Target, a methyltransferase from Endozoicomonas (possibly only one domain of it): MAIIDILPSNLSGNVMELGCGWGHLIPMLREKYPDNKIEFWERSPIPATFTRVVYGIDVKRKDFFDANYSNAELIICYLFPDGMKRIETDIIPQLPKGCWVLTHTFSLSGRKPVQVIKADDLYKTPVYLYQIL
Starting design, an antibody Fv made of a VH and a VL domain: VH: EVQLQESGPSLVKPSQTLSLTCSVTGDSITSDDWSWIRKFPGNKLEYMGYILYTGSTDYHPSLKSRISITRDTSKNQHYLQLSSVTTEDTATYYCANTRGDYWGEGTLVTVSA VL: DIVLTQSPATLSVTPGDSVSLSCRASQSVNKNLHWYQQKSHESPRLLIKYVSILESGIPSRFSGSGSGTDFTLSINSVETEDFGMYFCQQRFDGQRTFGGGTKLEIK

Folding the sequences together gives this model.
Amino acid sequence: MAIIDILPSNLSGNVMELGCGWGHLIPMLREKYPDNKIEFWERSPIPATFTRVVYGIDVKRKDFFDANYSNAELIICYLFPDGMKRIETDIIPQLPKGCWVLTHTFSLSGRKPVQVIKADDLYKTPVYLYQIL
Amino acid sequence: EVQLQESGPSLVKPSQTLSLTCSVTGDSITSDDWSWIRKFPGNKLEYMGYILYTGSTDYHPSLKSRISITRDTSKNQHYLQLSSVTTEDTATYYCANTRGDYWGEGTLVTVSA
Amino acid sequence: DIVLTQSPATLSVTPGDSVSLSCRASQSVNKNLHWYQQKSHESPRLLIKYVSILESGIPSRFSGSGSGTDFTLSINSVETEDFGMYFCQQRFDGQRTFGGGTKLEIK
Repeated sequence: MAIIDILPSNLSGNVMELGCGWGHLIPMLREKYPDNKIEFWERSPIPATFTRVVYGIDVKRKDFFDANYSNAELIICYLFPDGMKRIETDIIPQLPKGCWVLTHTFSLSGRKPVQVIKADDLYKTPVYLYQIL
Repeated sequence: EVQLQESGPSLVKPSQTLSLTCSVTGDSITSDDWSWIRKFPGNKLEYMGYILYTGSTDYHPSLKSRISITRDTSKNQHYLQLSSVTTEDTATYYCANTRGDYWGEGTLVTVSA
Repeated sequence: DIVLTQSPATLSVTPGDSVSLSCRASQSVNKNLHWYQQKSHESPRLLIKYVSILESGIPSRFSGSGSGTDFTLSINSVETEDFGMYFCQQRFDGQRTFGGGTKLEIK
């Protein structure tokens, strides 16, 4: 619930979820962005296969560090701290100006978020929203 | 300190399978993503493919019918197999991580009758 | 395939000179362009990632610039340890290709 409230409205470009796992955000993202291209990326084969079968969608399993970010307007990611460091060094430099980045649980260390919220879950997990300047 | 070392035969006959090992020390291979690159005579580099920490692989389209990259996490090694080799596969073969900040020393493989 | 064309093929200089090496892509690679050095009898060494970000431990005399299709590696005041091959690499859109290289040699 809280995540959908801070996501930007009226995007015309691509939405990309990096590390979609078991697909728990897919229904919400499809509802929020019904007309946008949404890419779901999961590098782990078992969660990727589950998500593909359960939701009937294409889940990209390749290395998303080499994905095409030229038309990205929103990046949603949830990775462990080592993966988040790689996001900051290897993905952020590729993003267009104005692109939004939402991180779940872990923050980007080199940037100040535009907004921070607590997810509506048992642990009140922090969610961070950034915009590439 | 992460270190990579290639090993395998230096001479392979045409039509055989080239098999190389990359041994990694200083960290677990499950902590990174790994790739194979080769350098032809004349200083031309070709990226051959990778294996992610999850075990997922992807290969250069021109090689994907002949190439296999695998790993053994208990030995902390990853492997390159290239089948049906020709003299055009003569090159120095390197293993590296996909970020390109760790490289093996490279091993020259000559394909000759 | 994205072709990277490096020029010149060979660049002969005296230590202390400043030089620029060119890498041109056949189509846009956005900012996903990287530079490697390879000295004689050594493995490639990553110098610069994403056009202009120096790797840790790389001397500040190295710098990178460009975007889209045209990229430049600059070395301010070449030192004797800098002689060798220089390769650009693109990693755009799931592809990875290298340029043909520029040999930097002592005059």

Residues are numbered sequentially along each chain as shown, not by an antibody numbering scheme. Everything below, structures and effects alike, comes from a structure prediction model rather than from measurement, and real binding may differ.

The site on the target is made of helix residues R86, T89, D90, P93 and Q94, plus loop residues R43, S44, R61 to D63, F65 to S70 and L95. It is strongly charged. Target R43, R61, K62 and R86 are positive, while target D63, D66 and D90 are negative.

In the starting model, VH sits over the positive part. VH D33 forms salt bridges with target R43 and R86, VH D58 pairs with target K62, and VH Y50, L52, Y53, T54 and S56 fill in around them. VL covers the rest. VL Y50 and I53 lie against the helix around target D90 and P93, VL N32 reaches target Q94, and VL F92, D93, G94 and R96 meet the loop at target D66 and N68. Each step below changes one residue of the current baseline.

Step 1: VL K49R

K49 is a framework residue of VL, next to CDR-L2. Its positive side chain forms a salt bridge with target D90. The replacement keeps the charge but brings a larger head group with more ways to hydrogen-bond.

The R49 design is predicted to bind more tightly, so it becomes the baseline. In the new model, R49 hydrogen-bonds to the backbone of target T89, and the salt bridge with D90 is no longer seen. One contact has been exchanged for another, so the contacts alone don't explain the gain.

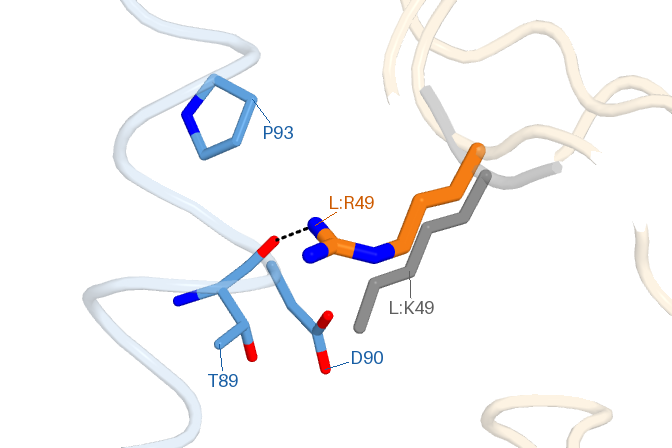
Close-up of VL K49R, with the old lysine in gray, the new arginine in orange and target residues T89, D90 and P93 in blue. In every panel, a dashed line is a polar contact in that particular model; the text counts only contacts that most of the models share.

Step 2: VL D93G

D93 is in CDR-L3. Its backbone hydrogen-bonds to the backbone of target D66, and the residue also rests against target N68. Glycine has no side chain, so this replacement removes both the negative charge and the bulk.

The predicted effect is strongly negative, and the baseline stays as it was. The model doesn't settle on a reliable placement for this variant, so there are no new contacts to read. A likely factor is the loss of the side chain that met N68, perhaps along with the extra flexibility glycine gives a loop.

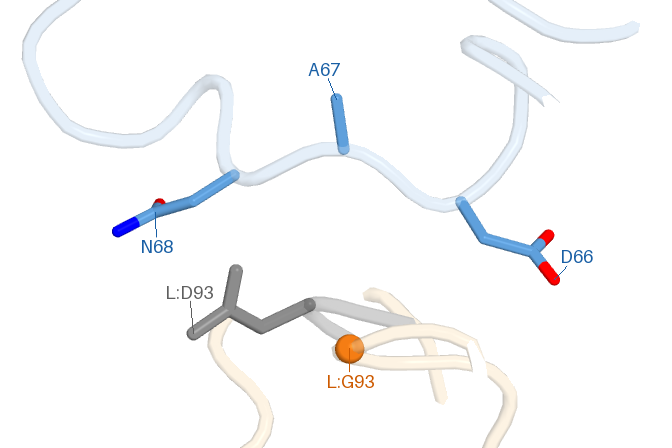
Close-up of VL D93G, showing target residues D66, A67 and N68.

Step 3: VL N32I

N32 is in CDR-L1, and it hydrogen-bonds to target Q94. Isoleucine is of broadly similar size, but its side chain is purely hydrophobic.

This replacement is expected to hurt binding badly, and the baseline doesn't change. No dependable interface comes out of the prediction. The probable reason is polarity: an isoleucine side chain can't form a hydrogen bond, so the polar Q94 loses its partner.

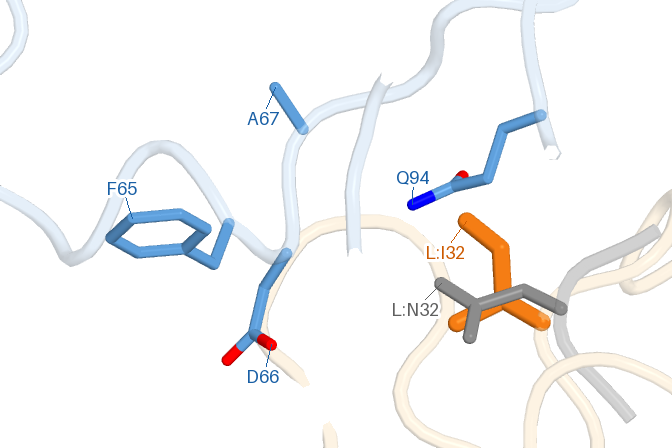
Close-up of VL N32I, showing target residues F65, D66, A67 and Q94.

Step 4: VL F92D

F92 is in CDR-L3, where its aromatic ring lies against target N68. Aspartate is smaller and negatively charged, and this stretch of the target already carries the negative D66.

The D92 design is predicted to bind far more weakly, so F92 stays. The model is too unsure of the complex to say what D92 touches. Losing a large aromatic surface probably matters here, and a second negative charge in the neighborhood of D66 may add to the problem.

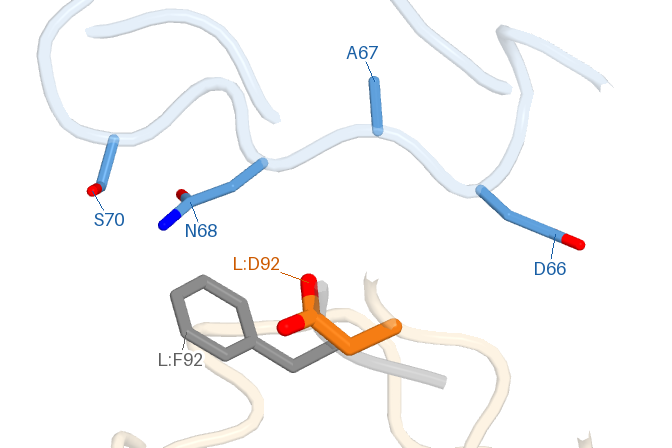
Close-up of VL F92D, showing target residues D66, A67, N68 and S70.

Step 5: VL Y50R

Y50, in CDR-L2, is one of the busiest VL residues. Its side chain hydrogen-bonds to the backbone of target D90, and it packs against target D90, P93 and Q94. Arginine is long as well, and its positive charge could in principle suit D90.

The replacement is computed to be highly unfavorable, and the baseline is kept. Again there is no trustworthy pose, so whether R50 ever meets D90 can't be told. The likely lesson is that opposite charge doesn't make up for the aromatic ring, which covers three target residues at once.

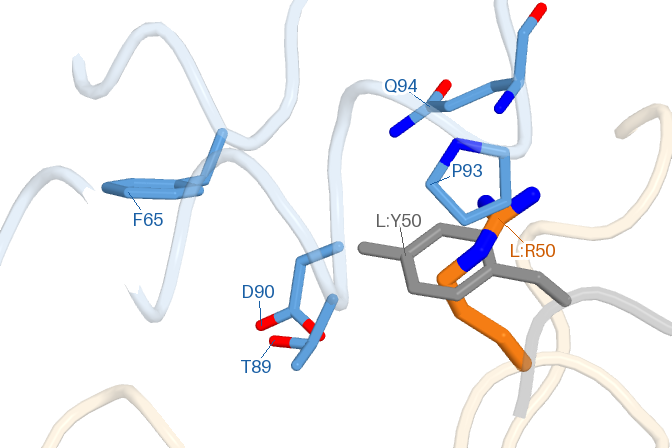
Close-up of VL Y50R, showing target residues F65, T89, D90, P93 and Q94.

Step 6: VL G94A

G94 follows D93 in CDR-L3, and its backbone also hydrogen-bonds to the backbone of target D66. Alanine adds a single methyl group, about the smallest change possible at a glycine.

Even so, it is predicted to be severely deleterious, and G94 remains in the baseline. The predicted complex is too uncertain for its contacts to be read. Glycine can adopt backbone shapes that alanine can't easily reach, and there may be little spare room, so either could disturb the pairing with D66.

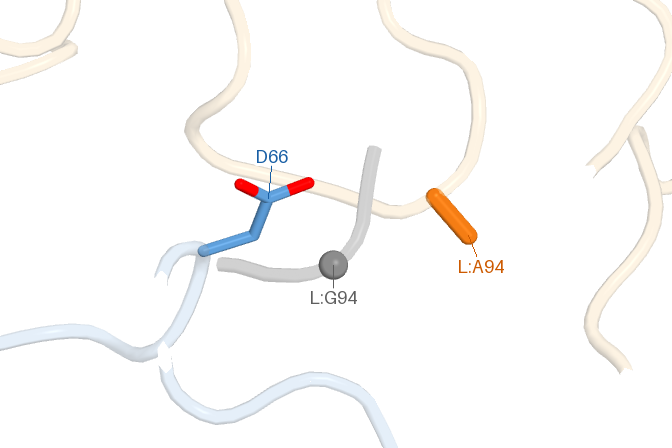
Close-up of VL G94A, with the variant laid onto the earlier design's pose and target residue D66 shown.

Step 7: VL D93N

This step returns to D93, whose backbone pairs with that of target D66 and which also packs on target N68. Asparagine is nearly the same size as aspartate but has no charge.

The N93 design is predicted to bind more weakly, though the drop is smaller than with glycine at this position. D93 stays. This time the pose is readable: the backbone hydrogen bond to D66 survives, while the packing on N68 is gone. Since size barely changes, the missing negative charge is the likeliest cause, although no contact in the model shows what that charge was doing.

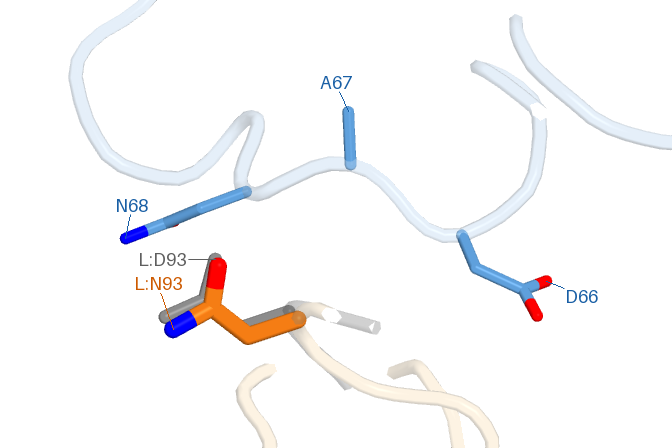
Close-up of VL D93N, showing target residues D66, A67 and N68.

Step 8: VH D58L

D58 is at the end of CDR-H2, where it packs on target K62 and forms a salt bridge with it. Leucine is similar in length, but it is hydrophobic and uncharged.

The predicted effect is negative, and large, so D58 is kept. The model gives no firm interface for the variant. The simplest inference is that K62, a positive residue, loses its negative partner and is left facing a greasy side chain.

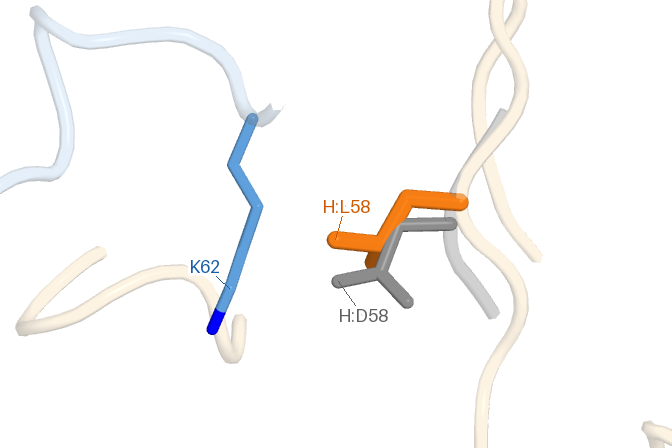
Close-up of VH D58L, showing target residue K62.

Step 9: VL N30F

N30 is in CDR-L1, and in the baseline its side chain hydrogen-bonds to the backbone of target Q94. Phenylalanine is much larger, aromatic and unable to form that bond.

This one is expected to hurt, and the baseline is unchanged. F30 now packs on target N68, and the changes spread. VL N32 turns to target D66 and the backbone of target A67. On the VH side, D33 loses its salt bridge with target R86, Y50 loses its hydrogen bond to the backbone of target D63, and L52 no longer packs on D63. The new VL contacts probably don't repay what VH gives up as the bulky ring is accommodated.

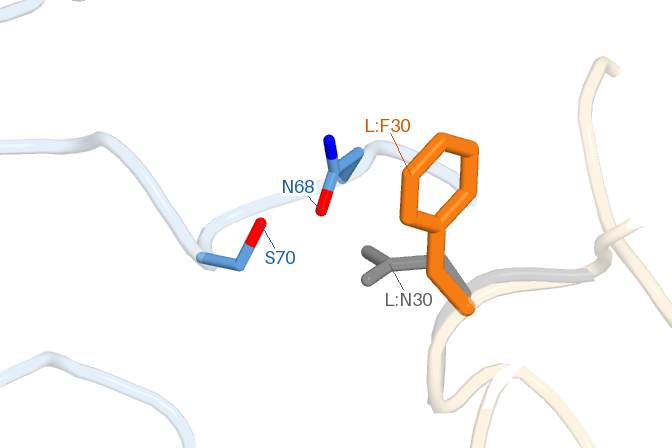
Close-up of VL N30F, with the old binder laid onto the new pose and target residues N68 and S70 shown.

Step 10: VL R49Y

Step 10 goes back to the arginine gained in step 1, which hydrogen-bonds to the backbone of target T89. Tyrosine is aromatic and uncharged, but it can still hydrogen-bond.

The Y49 design is predicted to bind much more weakly, and R49 stays. No settled pose is available. A rigid ring may fit poorly where a flexible chain sat, but that is only a guess.

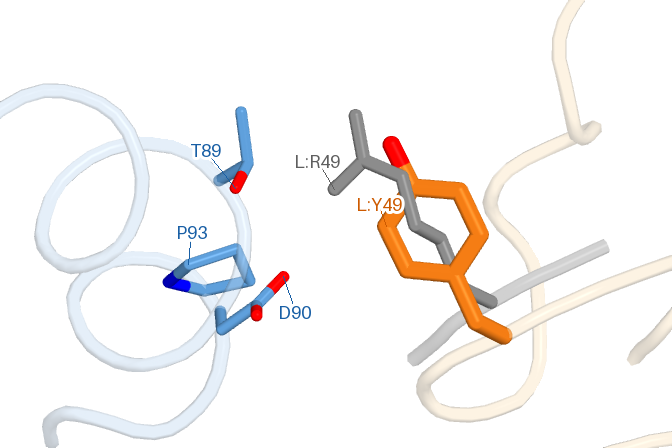
Close-up of VL R49Y, showing target residues T89, D90 and P93.

Step 11: VL F92H

F92 packs on target N68, and aspartate has already been tried in its place. Histidine is a gentler test: it keeps an aromatic ring, but a smaller and more polar one.

It is computed to be unfavorable, though less so than aspartate, and F92 is retained. H92 still packs on N68, so the contact itself survives. The larger, more hydrophobic ring of phenylalanine probably suits this spot better.

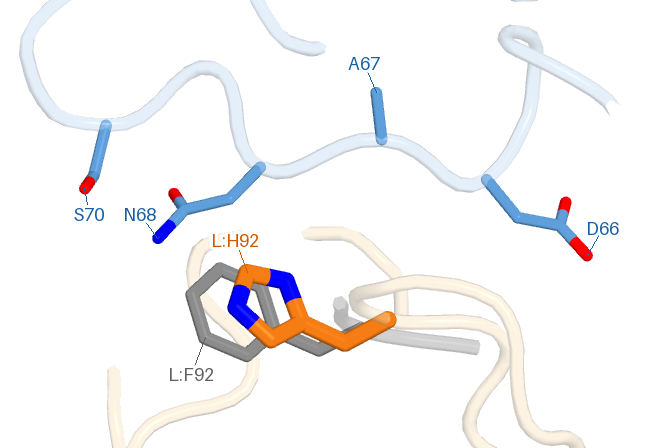
Close-up of VL F92H, showing target residues D66, A67, N68 and S70.

Step 12: VL R49S

Position 49 comes up once more. Serine is small and uncharged, so it gives up both the reach and the charge of the arginine that bonds to the backbone of target T89.

The replacement is predicted to be neutral, and the baseline keeps R49. S49 has no lasting contact with the target, and VH R99 also stops packing on target D90. That such losses cost almost nothing suggests that the bond to T89 contributes little.

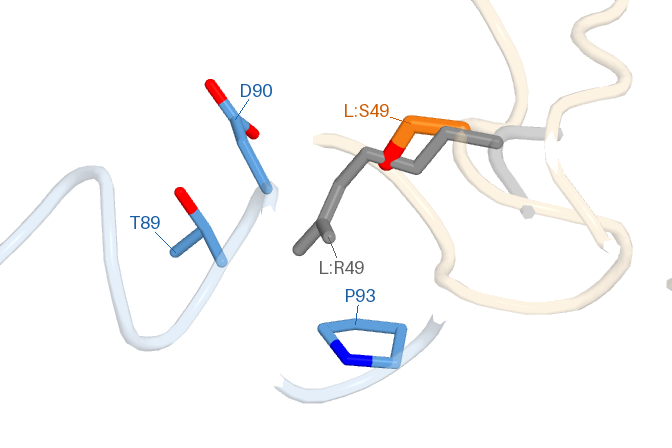
Close-up of VL R49S, showing target residues T89, D90 and P93.

Step 13: VL V51A

V51 is in CDR-L2, beside Y50, and has no steady contact with the target. Alanine is a smaller hydrophobic residue.

Despite that, the A51 design is predicted to bind far more weakly, and V51 stays. The model can't place the variant with any assurance. Contacts with the target offer no explanation; a smaller side chain might loosen the support of the loop, but nothing here shows it.

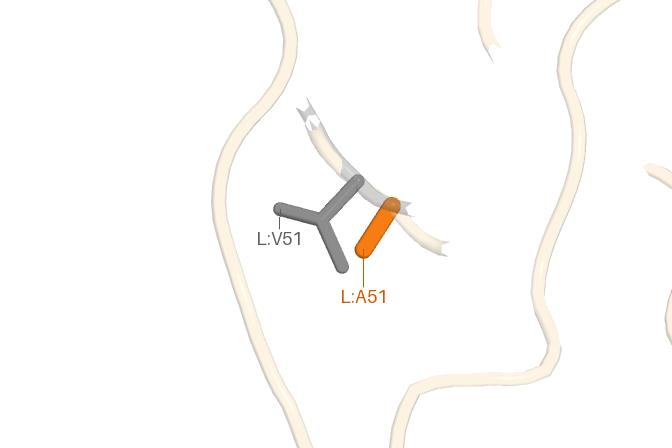
Close-up of VL V51A, where no target residue is close enough to be drawn.

Step 14: VH S56E

S56 is in CDR-H2 and hydrogen-bonds to target R61. Glutamate is longer and negatively charged, and it would face both R61 and target K62.

The predicted effect is positive, so E56 joins the baseline. It packs on R61 and forms salt bridges with both R61 and K62. A negative side chain between two positive ones is a plausible source of the gain.

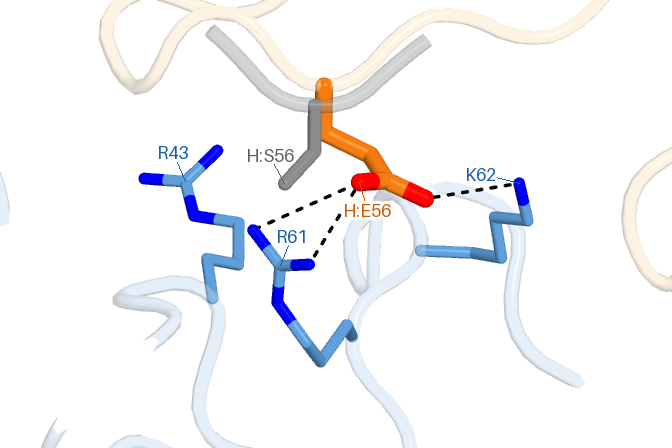
Close-up of VH S56E, showing target residues R43, R61 and K62.

Step 15: VH Y53D

Y53, also in CDR-H2, packs on target R43. Aspartate gives up the big aromatic surface in return for a negative charge.

This replacement is predicted to be beneficial, and D53 is carried forward. It now forms a salt bridge with R43. Here, charge pairing seems to be worth more than the ring's packing.

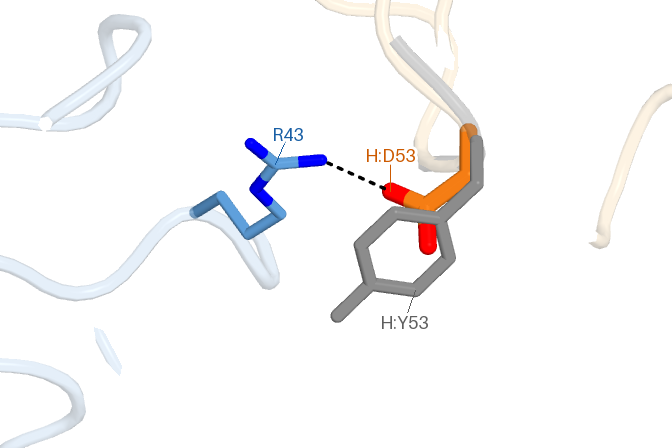
Close-up of VH Y53D, showing target residue R43.

The final design

The best design overall is the last baseline, which carries VL K49R, VH S56E and VH Y53D: VH: EVQLQESGPSLVKPSQTLSLTCSVTGDSITSDDWSWIRKFPGNKLEYMGYILDTGETDYHPSLKSRISITRDTSKNQHYLQLSSVTTEDTATYYCANTRGDYWGEGTLVTVSA VL: DIVLTQSPATLSVTPGDSVSLSCRASQSVNKNLHWYQQKSHESPRLLIRYVSILESGIPSRFSGSGSGTDFTLSINSVETEDFGMYFCQQRFDGQRTFGGGTKLEIK

It is predicted to bind far more tightly than the starting design, and the model is confident in its interface.

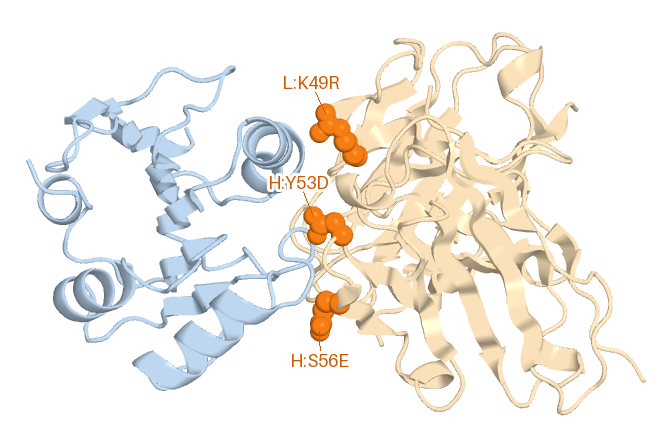
The whole final complex, with the target in pale blue, the binder in pale orange and the side chains that differ from the start as orange spheres.

What this target wants from a binder

The predictions favor a VH that brings negative charge to the positive patch. In the final model, D33 and D53 pair with target R43, D33 also with target R86, and E56 with target R61 and K62. D58 lies against K62, and leucine there is predicted to be very costly. Short acidic side chains suit positions 53 and 58, and a longer one suits 56.

On VL, the predictions favor keeping what CDR-L3 already has. Position 92 wants a large hydrophobic ring, since histidine is expected to be worse and aspartate much worse. Position 93 wants aspartate itself, and position 94 wants glycine, as even one added methyl is predicted to hurt badly. In CDR-L1, asparagine is favored at both 30 and 32, over a bulky ring and a hydrophobic chain respectively. In CDR-L2, Y50 should stay aromatic, and V51 is best left alone even though it doesn't touch the target.

Position 49 of VL is more forgiving, but only in part. Arginine is predicted to beat lysine, serine does about as well as arginine, and tyrosine does far worse. The thing to avoid there is the aromatic ring, and the hydrogen bond to target T89 shouldn't be given much credit.